# Mutating a minibinder against a DUF5017 domain-containing protein

The surface covered by this binder was a stretch of β-strands and neighboring loops on a DUF5017 domain-containing protein from *Maribacter algarum*. The binder, a 90-residue miniprotein, met it with helices 2 and 5.

Target sequence: MKTKIVRKIIQFSMLLVFVAFTQSCETEIPPEDPTPPKFSFQIHGDGFFHTFNQDTDFENIELRLKRGTTYNFTLAGSDDGGLERIQWIISNSSQIFIDVDITSPWTYTNTSTSSPTISWFGDSGNPLTGSVITGNFKTPPSTGFSNFQFNVADFGGEGRDPNYILKRLNIYTGSHQTRIINR

Starting binder sequence: MSVEEIARFVLLVLAGGESGVASILFKPLFEHYPEAEKVLKEAIEESGAKTDEEKIEAIADALEEKYPDFVKDAEKLVEVAKEILRRQGR

Modelled complex:
């Protein structure tokens, strides 16, 4: 009894679902899999412009900076599932000075003369998909080696480890014009 | 496809309709290519573009023709920009 009437309702309902499905460009579908986080570090100064990102072959390059020179930087990080942190750590950095206007939630920590760190931390209770900051840094008048470390991570979710990116850019400050060399 | 995405962000910067993420990420490109803003605005005017989609097409064509290195530099920013802005419905 009920099956014949239900079948007509189901056929009509299936047509409505099909029509709604063809209009489902606005349907919210949760991310299937968290992707690894991404970042960019843009540098501009001394007639040089370059963007470093997660796909840069950091192990085979060195960034040569001109001594006593001011550069603009832009640091960004992102993750589809929500970003836990963006960090830029300057090792052996007593010779590199950062000039940046820090606005919450960004922080600038210089816990020693050699380790300036610019950080952004997300809120797992209200996750954002990323952030960006811009500022300047200045190289010292002396020559030397240093390193830019980029650390970007998502939250990982329930019971799984965070995805993260850890990249290290070798820096040599000297009398040369700013350029990337292959090693 | 990626040139049209770049052009979409460029239109936001040129029009002044996006004052946050797109402006911060793409402004260094315009500083490095100092004539690009003028050339791209002229391309929009010369095309007679009226809609945003027509303006995006004009920008994409001009970028491909006159600024292939701008396109190459901008490609590294598009995915980060899209992800940062996703919560805003773009």
């Amino acid at each position: 009894m009920k099956t014949k009437i239900v079948r007509k309702i189901i056929q009509f309902s299936m047509l409505l679902v099909f029509v709604a499905f063809t209009q489902s460009c606005e349907t919210e579908i949760p991310p299937e899999d968290p992707t690894p986080p991404k970042f960019s570090f843009q540098i501009h100064g001394d007639g040089f412009f370059h963007t470093f990102n997660q796909d840069t072959d950091f192990e085979n390059i060195e960034l040569r900076l001109k001594r006593g020179t001011t550069y603009n930087f832009t640091l960004a990080g992102s993750d589809d599932g929500g970003l836990e942190r963006i960090q830029w750590i300057i090792s052996n950095s007593s010779q590199i000075f950062i000039d940046v206007d820090i606005t919450s939630p960004w922080t600038y920590t210089n816990t020693s003369t050699s380790s300036p760190t610019i950080s952004w931390f997300g809120d797992s209770g209200n996750p954002l998909t990323g952030s960006v900051i811009t500022g300047n840094f200045k190289t010292p008048p002396s020559t030397g080696f240093s390193n830019f470390q980029f650390n970007v991570a998502d939250f990982g979710g329930e019971g799984r480890d965070p995805n993260y990116i850890l990249k290290r850019l070798n820096i040599y400050t000297g009398s040369h014009q700013t350029r990337i060399i292959n090693r | 496809m990626s040139v049209e995405e770049i052009a979409r962000f460029v239109l936001l910067v040129l029009a002044g309709g996006e004052s946050g993420v797109a402006s911060i990420l793409f402004k260094p490109l315009f500083e490095h290519y100092p004539e690009a803003e003028k050339v791209l605005k002229e391309a929009i005017e010369e095309s007679g573009a009226k809609t945003d989609e027509e303006k995006i097409e004009a920008i994409a064509d001009a970028l491909e023709e006159k600024y292939p290195d701008f396109v190459k530099d901008a490609e590294k920013l598009v995915e980060v920009a899209k992800e940062i802005l996703r919560r805003q419905g773009r």

Helix 2 lay against the target's Q42, F49, V132 and T134. Helix 5 ran from the target's F49 and T51, past K38, to the loops carrying D80 and T129.

All structures and outcomes here were computed, and none was tested by experiment. Each design was made from the current lead, initially the starting sequence, and compared with it. Mutations always refer to the binder.

## P28F

P28, in helix 2, only grazed the target's Q42, H44, F49 and T74. With phenylalanine there, the design came out far behind in the prediction. The model could not place it reliably, perhaps because a large, rigid ring did not fit this partly polar spot.

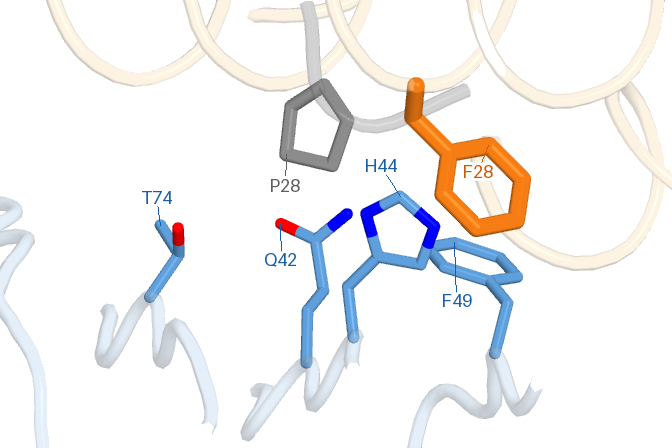
P28F overlaid on the lead's pose near target Q42, H44, F49 and T74, with the old side chain gray, the new one orange and target residues blue. Here and below, any dashes link polar atoms that lie close in one sampled model; the text counts only contacts that most of the models share.

## I24V

I24, in helix 2, rested against the target's V132 and T134. Shortening it to valine gave a poorer predicted binder. Valine kept both partners, while binder H32 reached target H44 and binder V80 left target K38. With one carbon fewer, valine may have covered the strand less fully.

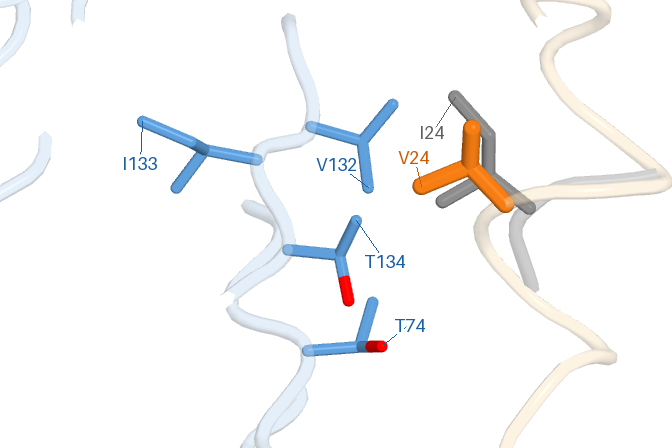
I24V beside target T74, V132, I133 and T134.

## L25I and L29K

In helix 2, L25 touched target V132 and hydrogen-bonded through its backbone to target Q42, while L29 leaned on target F49. The double mutant was much less likely to bind, by the model, and had no dependable pose. Branching close to the backbone at 25 or a charge beside the aromatic ring could each have been responsible.

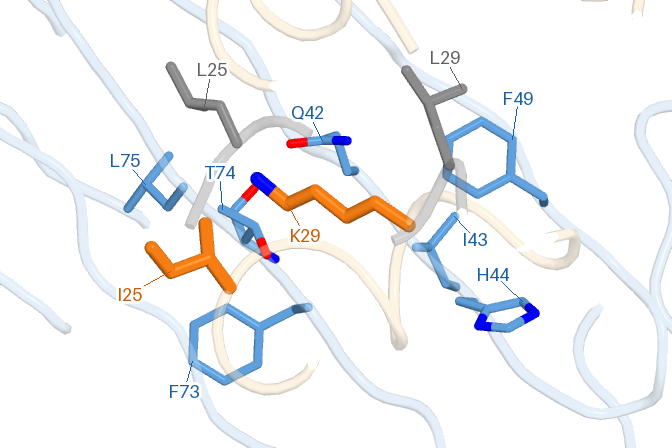
L25I and L29K overlaid on the lead's pose, near target Q42, H44, F49 and T74.

## P28Q

Glutamine replaced the proline that brushed the target's Q42, H44, F49 and T74. This design came out ahead in the prediction and became the current lead.

Q28 hydrogen-bonded to target H44 and lay against H44, F49 and N72. Binder H32 also met H44, although binder V80 lost touch with target K38. Glutamine probably suited the site because, unlike phenylalanine, it is flexible and ends in an amide that can pair with a histidine.

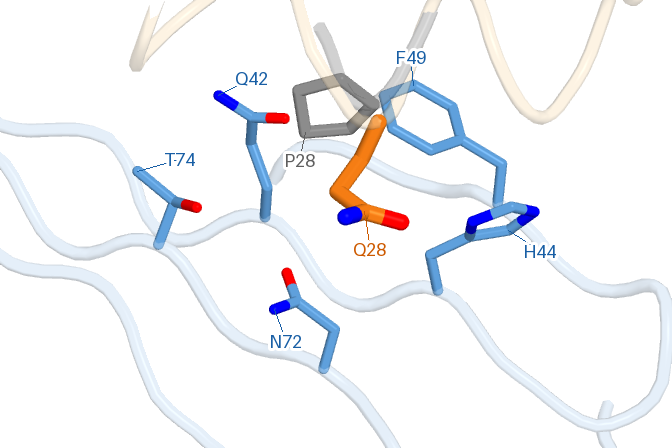
P28Q among target Q42, H44, F49, N72 and T74.

## L25Y

Tyrosine took the place of L25, the helix 2 residue that contacted target V132 and bonded to target Q42 through its backbone. The result was a far poorer predicted binder. No convincing complex emerged, which suggested that a bulky ring with a hydroxyl could not stand in for leucine.

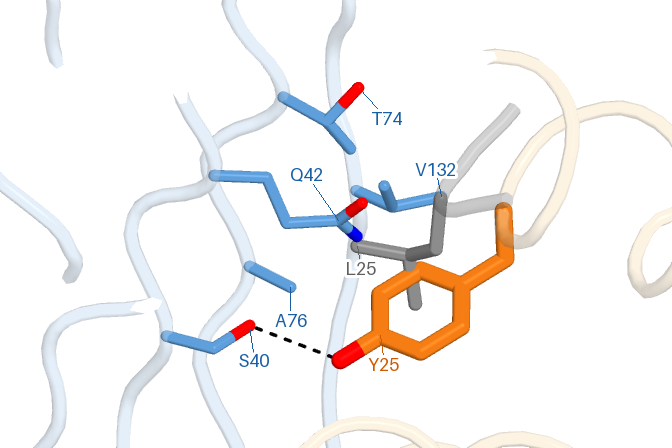
L25Y near target S40, Q42, T74, A76 and V132.

## Q28S

Q28, which hydrogen-bonded to target H44 and touched F49 and N72, was shortened to serine. The prediction put this design behind the current lead. Serine still touched H44 and F49, but its hydrogen bond went to N72 instead. Polarity alone was apparently not enough, and glutamine's reach toward H44 may have mattered.

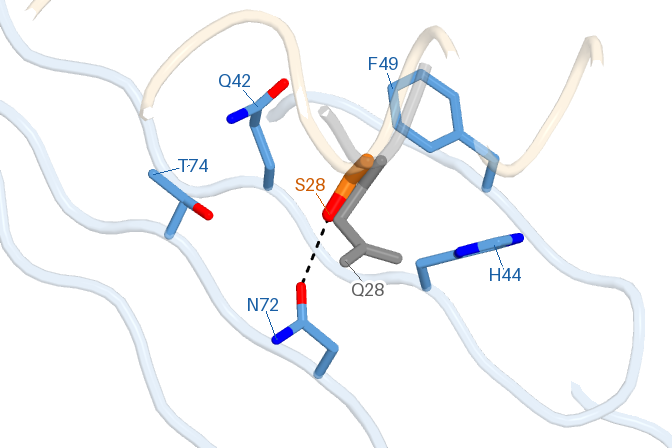
Q28S with target Q42, H44, F49, N72 and T74.

## V21A and R86L

V21, in helix 2, had no consistent target contact, whereas R86, in helix 5, formed a salt bridge with target D80. Mutating both left the design about level in the prediction, and neither mutation was kept.

A21 brushed target V132, L86 lay against target D80 and T129, and binder R87 stopped resting on T129. The salt bridge seemed dispensable, unless the new contacts made up for its loss.

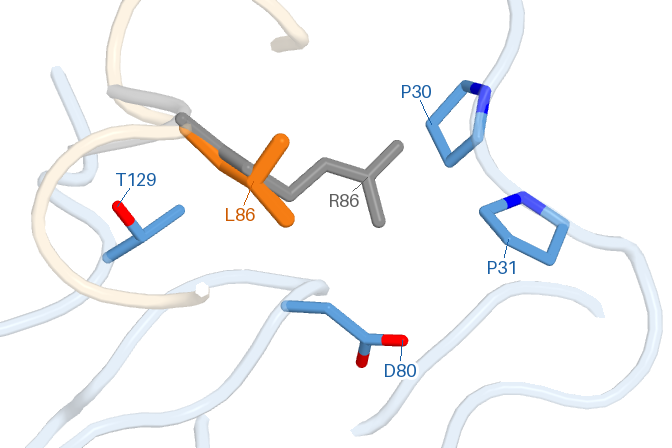
R86L near target P30, P31, D80 and T129.

## I84E and R86E

I84, in helix 5, lay over target G130 and S131 and hydrogen-bonded through its backbone to T129, while R86 paired with target D80. With glutamate at both positions, binding became far less likely, by the model, which found no trustworthy pose. Burying a charge at 84 and facing D80 with another acid were both plausible causes.

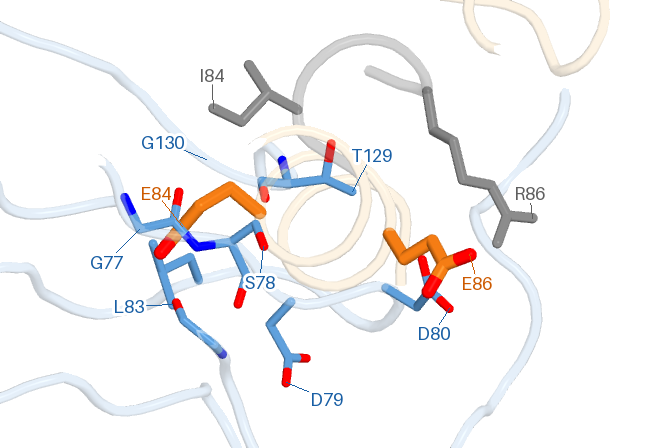
I84E and R86E overlaid on the lead's pose, near target S78, D80, T129 and G130.

## E83Y

E83, in helix 5, made a salt bridge with target K38 and hydrogen bonds to S78 and the backbone of D79, while sitting near the like-charged D80. Its own backbone bonded to target T129. The tyrosine variant was a poorer predicted binder.

Y83 touched D79 and D80 and kept the T129 bond, but lost the side-chain bonds, and binder I84 lost its own bond to T129. New contacts, including a salt bridge from binder E79 to K38, apparently did not compensate. Glutamate's polar network seemed worth the nearby negative charge.

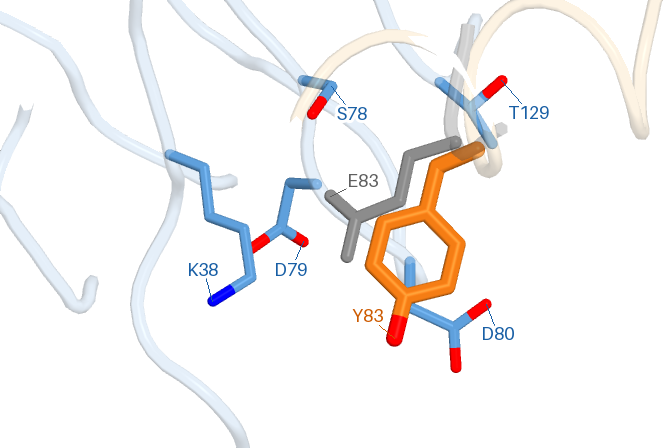
E83Y among target K38, S78, D79, D80 and T129.

## I84L

I84, which covered target G130 and S131 and bonded to T129 through its backbone, was exchanged for its isomer leucine. The design fell far behind in the prediction.

Leucine still touched G130 and S131, but the bond to T129 was gone. Binder L25 also left target V132, and binder V80 left target F39 and A76. Moving the side chain's branch point may have altered how both helices sat, a reminder that equal size does not mean equal shape.

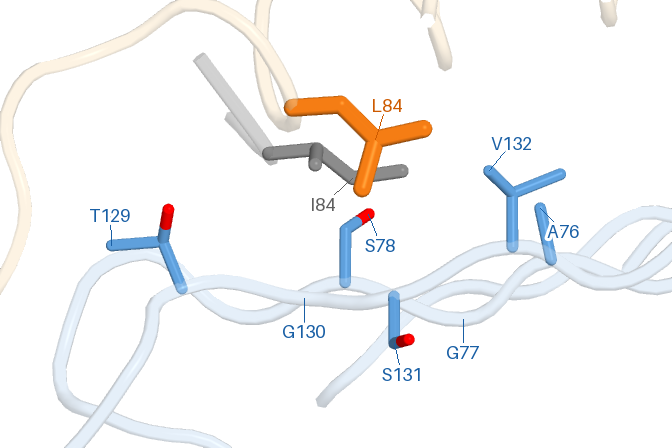
I84L beside target T129, G130, S131 and V132.

## E31Q and Q88F

E31, in helix 2, made only glancing contact with target H44, as did Q88, in helix 5, with target L128. Together the mutations gave a much poorer predicted binder, without a reliable pose. Such slight contacts did not explain the result, and neither mutation could be singled out.

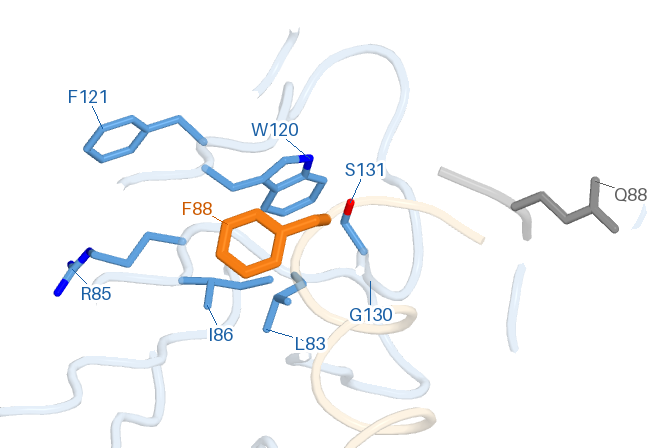
Q88F overlaid on the lead's pose, near target L83, W120, F121 and G130.

## I24Y and E53D

I24 sat against target V132 and T134, while E53, in helix 4, had no lasting contact with the target. By the model, this pair made binding much less likely, and the binder's placement was uncertain. Tyrosine may have been too large for the site, though an indirect effect of E53D could not be excluded.

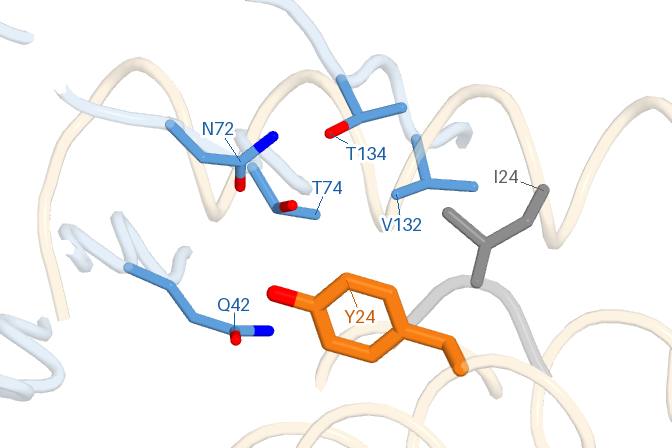
I24Y overlaid on the lead's pose, near target Q42, T74, V132 and T134.

## L25Q

Glutamine replaced L25, the residue touching target V132 and bonded by its backbone to target Q42. This design finished far behind in the prediction, with no credible pose. A backbone bond does not require a particular side chain, so the likelier problem was the loss of leucine's nonpolar fit. That reading also suited the tyrosine result.

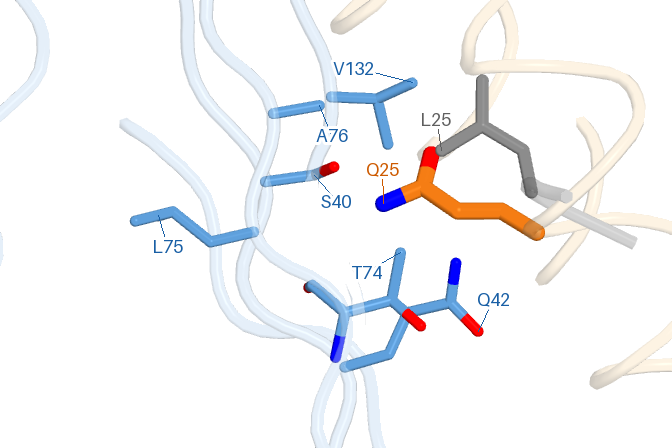
L25Q overlaid on the lead's pose, near target S40, Q42, T74 and V132.

## D73Q and L85Q

In helix 5, D73 touched target F49, and L85 had no regular target partner. With glutamine at both positions the design was a better predicted binder, so it became the current lead, carrying these mutations along with P28Q.

Q73 stayed against F49 and added hydrogen bonds to the side chain and backbone of target T51. Q85 remained away from the target. An amide is longer here than the aspartate it replaced and can donate hydrogen bonds, making D73Q a plausible source of the gain, but it was not tested alone.

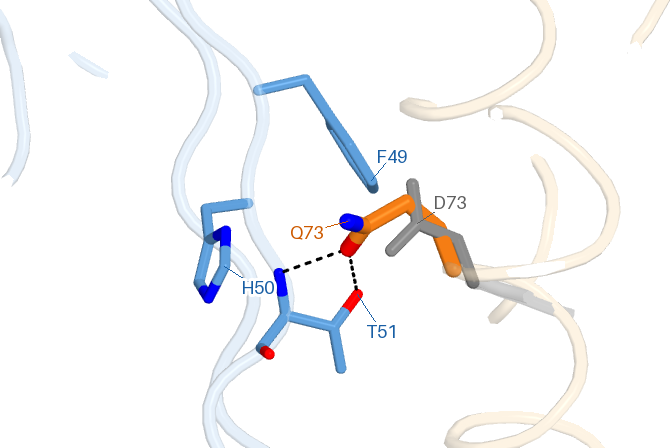
D73Q beside target F49, H50 and T51.

## E79R and V80F

Binder E79, in helix 5, touched target K38, hydrogen-bonded to Q54 and lay near the like-charged D55. Binder V80 nestled against target F39 and A76. The double mutant came out far behind in the prediction and could not be positioned with confidence. Arginine may have been repelled by K38, or phenylalanine may have overfilled the valine's space.

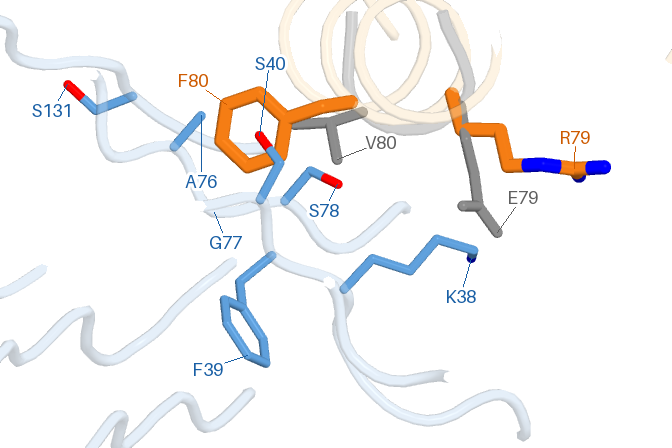
V80F and E79R overlaid on the lead's pose, near target K38, F39, S40 and A76.

## E31T

E31, the helix 2 residue that skimmed target H44, became threonine. The design was less likely to bind, by the model.

T31 settled against H44, and binder K76 gained a backbone bond to target N53. However, binder Q28 lost its hydrogen bond to H44 and its contact with both H44 and F49. The new contact seemed to come at the expense of a more useful arrangement.

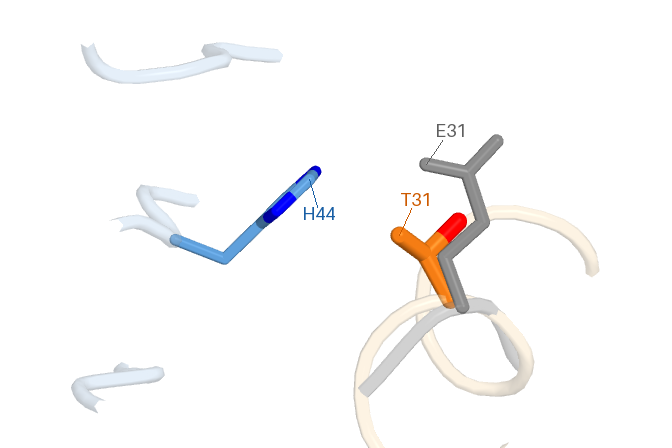
E31T beside target H44, with the earlier binder overlaid on the new pose.

## Q28P and Q73D

Q28 hydrogen-bonded to target H44, and Q73 to target T51. Returning both to their starting identities, with L85Q still present, produced a far poorer predicted binder.

P28 only grazed the target, D73 kept just its F49 contact, and binder H32 lost a hydrogen bond to H44. This supported the joint value of the two interface glutamines without separating their contributions.

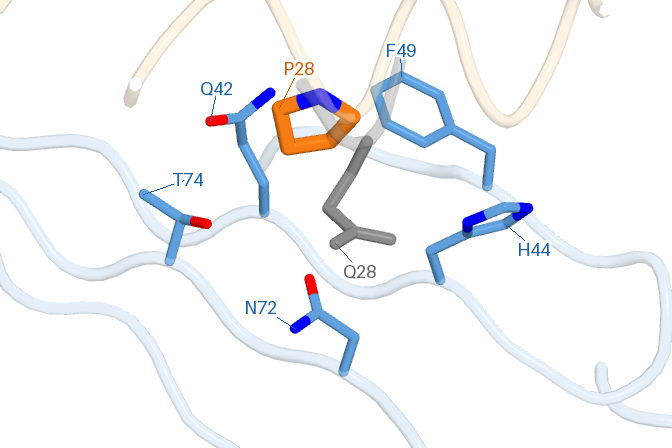
Q28P near target Q42, H44, F49, N72 and T74.

## K76L and I84L

K76, in helix 5, hydrogen-bonded to the backbone of target T51 and touched T51 and N53. I84 covered target G130 and S131, with its backbone bonded to T129. Leucine at both positions put the design far behind in the prediction.

The pose shifted, and the leucines kept contact with T51, G130 and S131 but neither hydrogen bond. Binder Q28 traded its bond to H44 for bonds to target F73 and T74, and binder L25 left target V132. I84L had already been very costly alone, so the effect of K76L remained unclear.

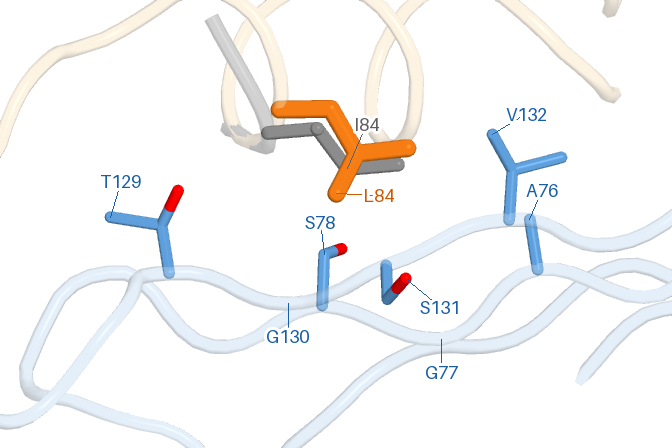
I84L near target A76, T129, G130, S131 and V132.

## What this target wants from a binder

The best design overall carried P28Q, D73Q and L85Q. It was a far better predicted binder than the start, with a confidently modelled interface.

Final binder sequence: MSVEEIARFVLLVLAGGESGVASILFKQLFEHYPEAEKVLKEAIEESGAKTDEEKIEAIADALEEKYPDFVKQAEKLVEVAKEIQRRQGR

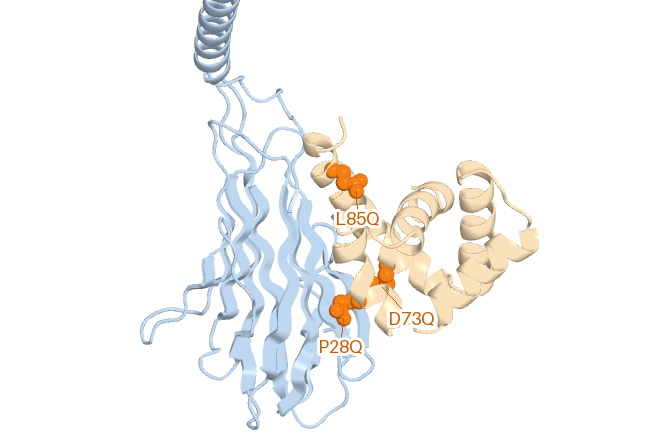
The final complex, with the target pale blue, the binder pale orange and side chains that differ from the start shown as orange spheres.

The predictions favored closely fitted aliphatic side chains at the binder's nonpolar contacts: isoleucine at 24 against target V132 and T134, leucine at 25 against V132, and isoleucine at 84 over G130 and S131. Even conservative mutations at 24 and 84 were unfavorable. Binder L29, on target F49, and V80, on target F39 and A76, also belonged to this interface, but were mutated only in pairs.

Around those contacts, the predictions favored polar side chains long enough to reach a partner. Glutamine at 28 reached target H44, supported by binder H32. Glutamine at 73, less firmly established, joined binder K76 in bonding to target T51. Glutamate at 83 engaged target K38 and S78, whereas the salt bridge from binder R86 appeared more negotiable.

The predictions argued against aromatic residues at binder positions 25, 28 and 83, a polar residue at 25, and mutations that drew Q28 away from target H44. On the weaker evidence of paired mutations, they also discouraged large rings at 24 and 80 and acids at 84 and 86.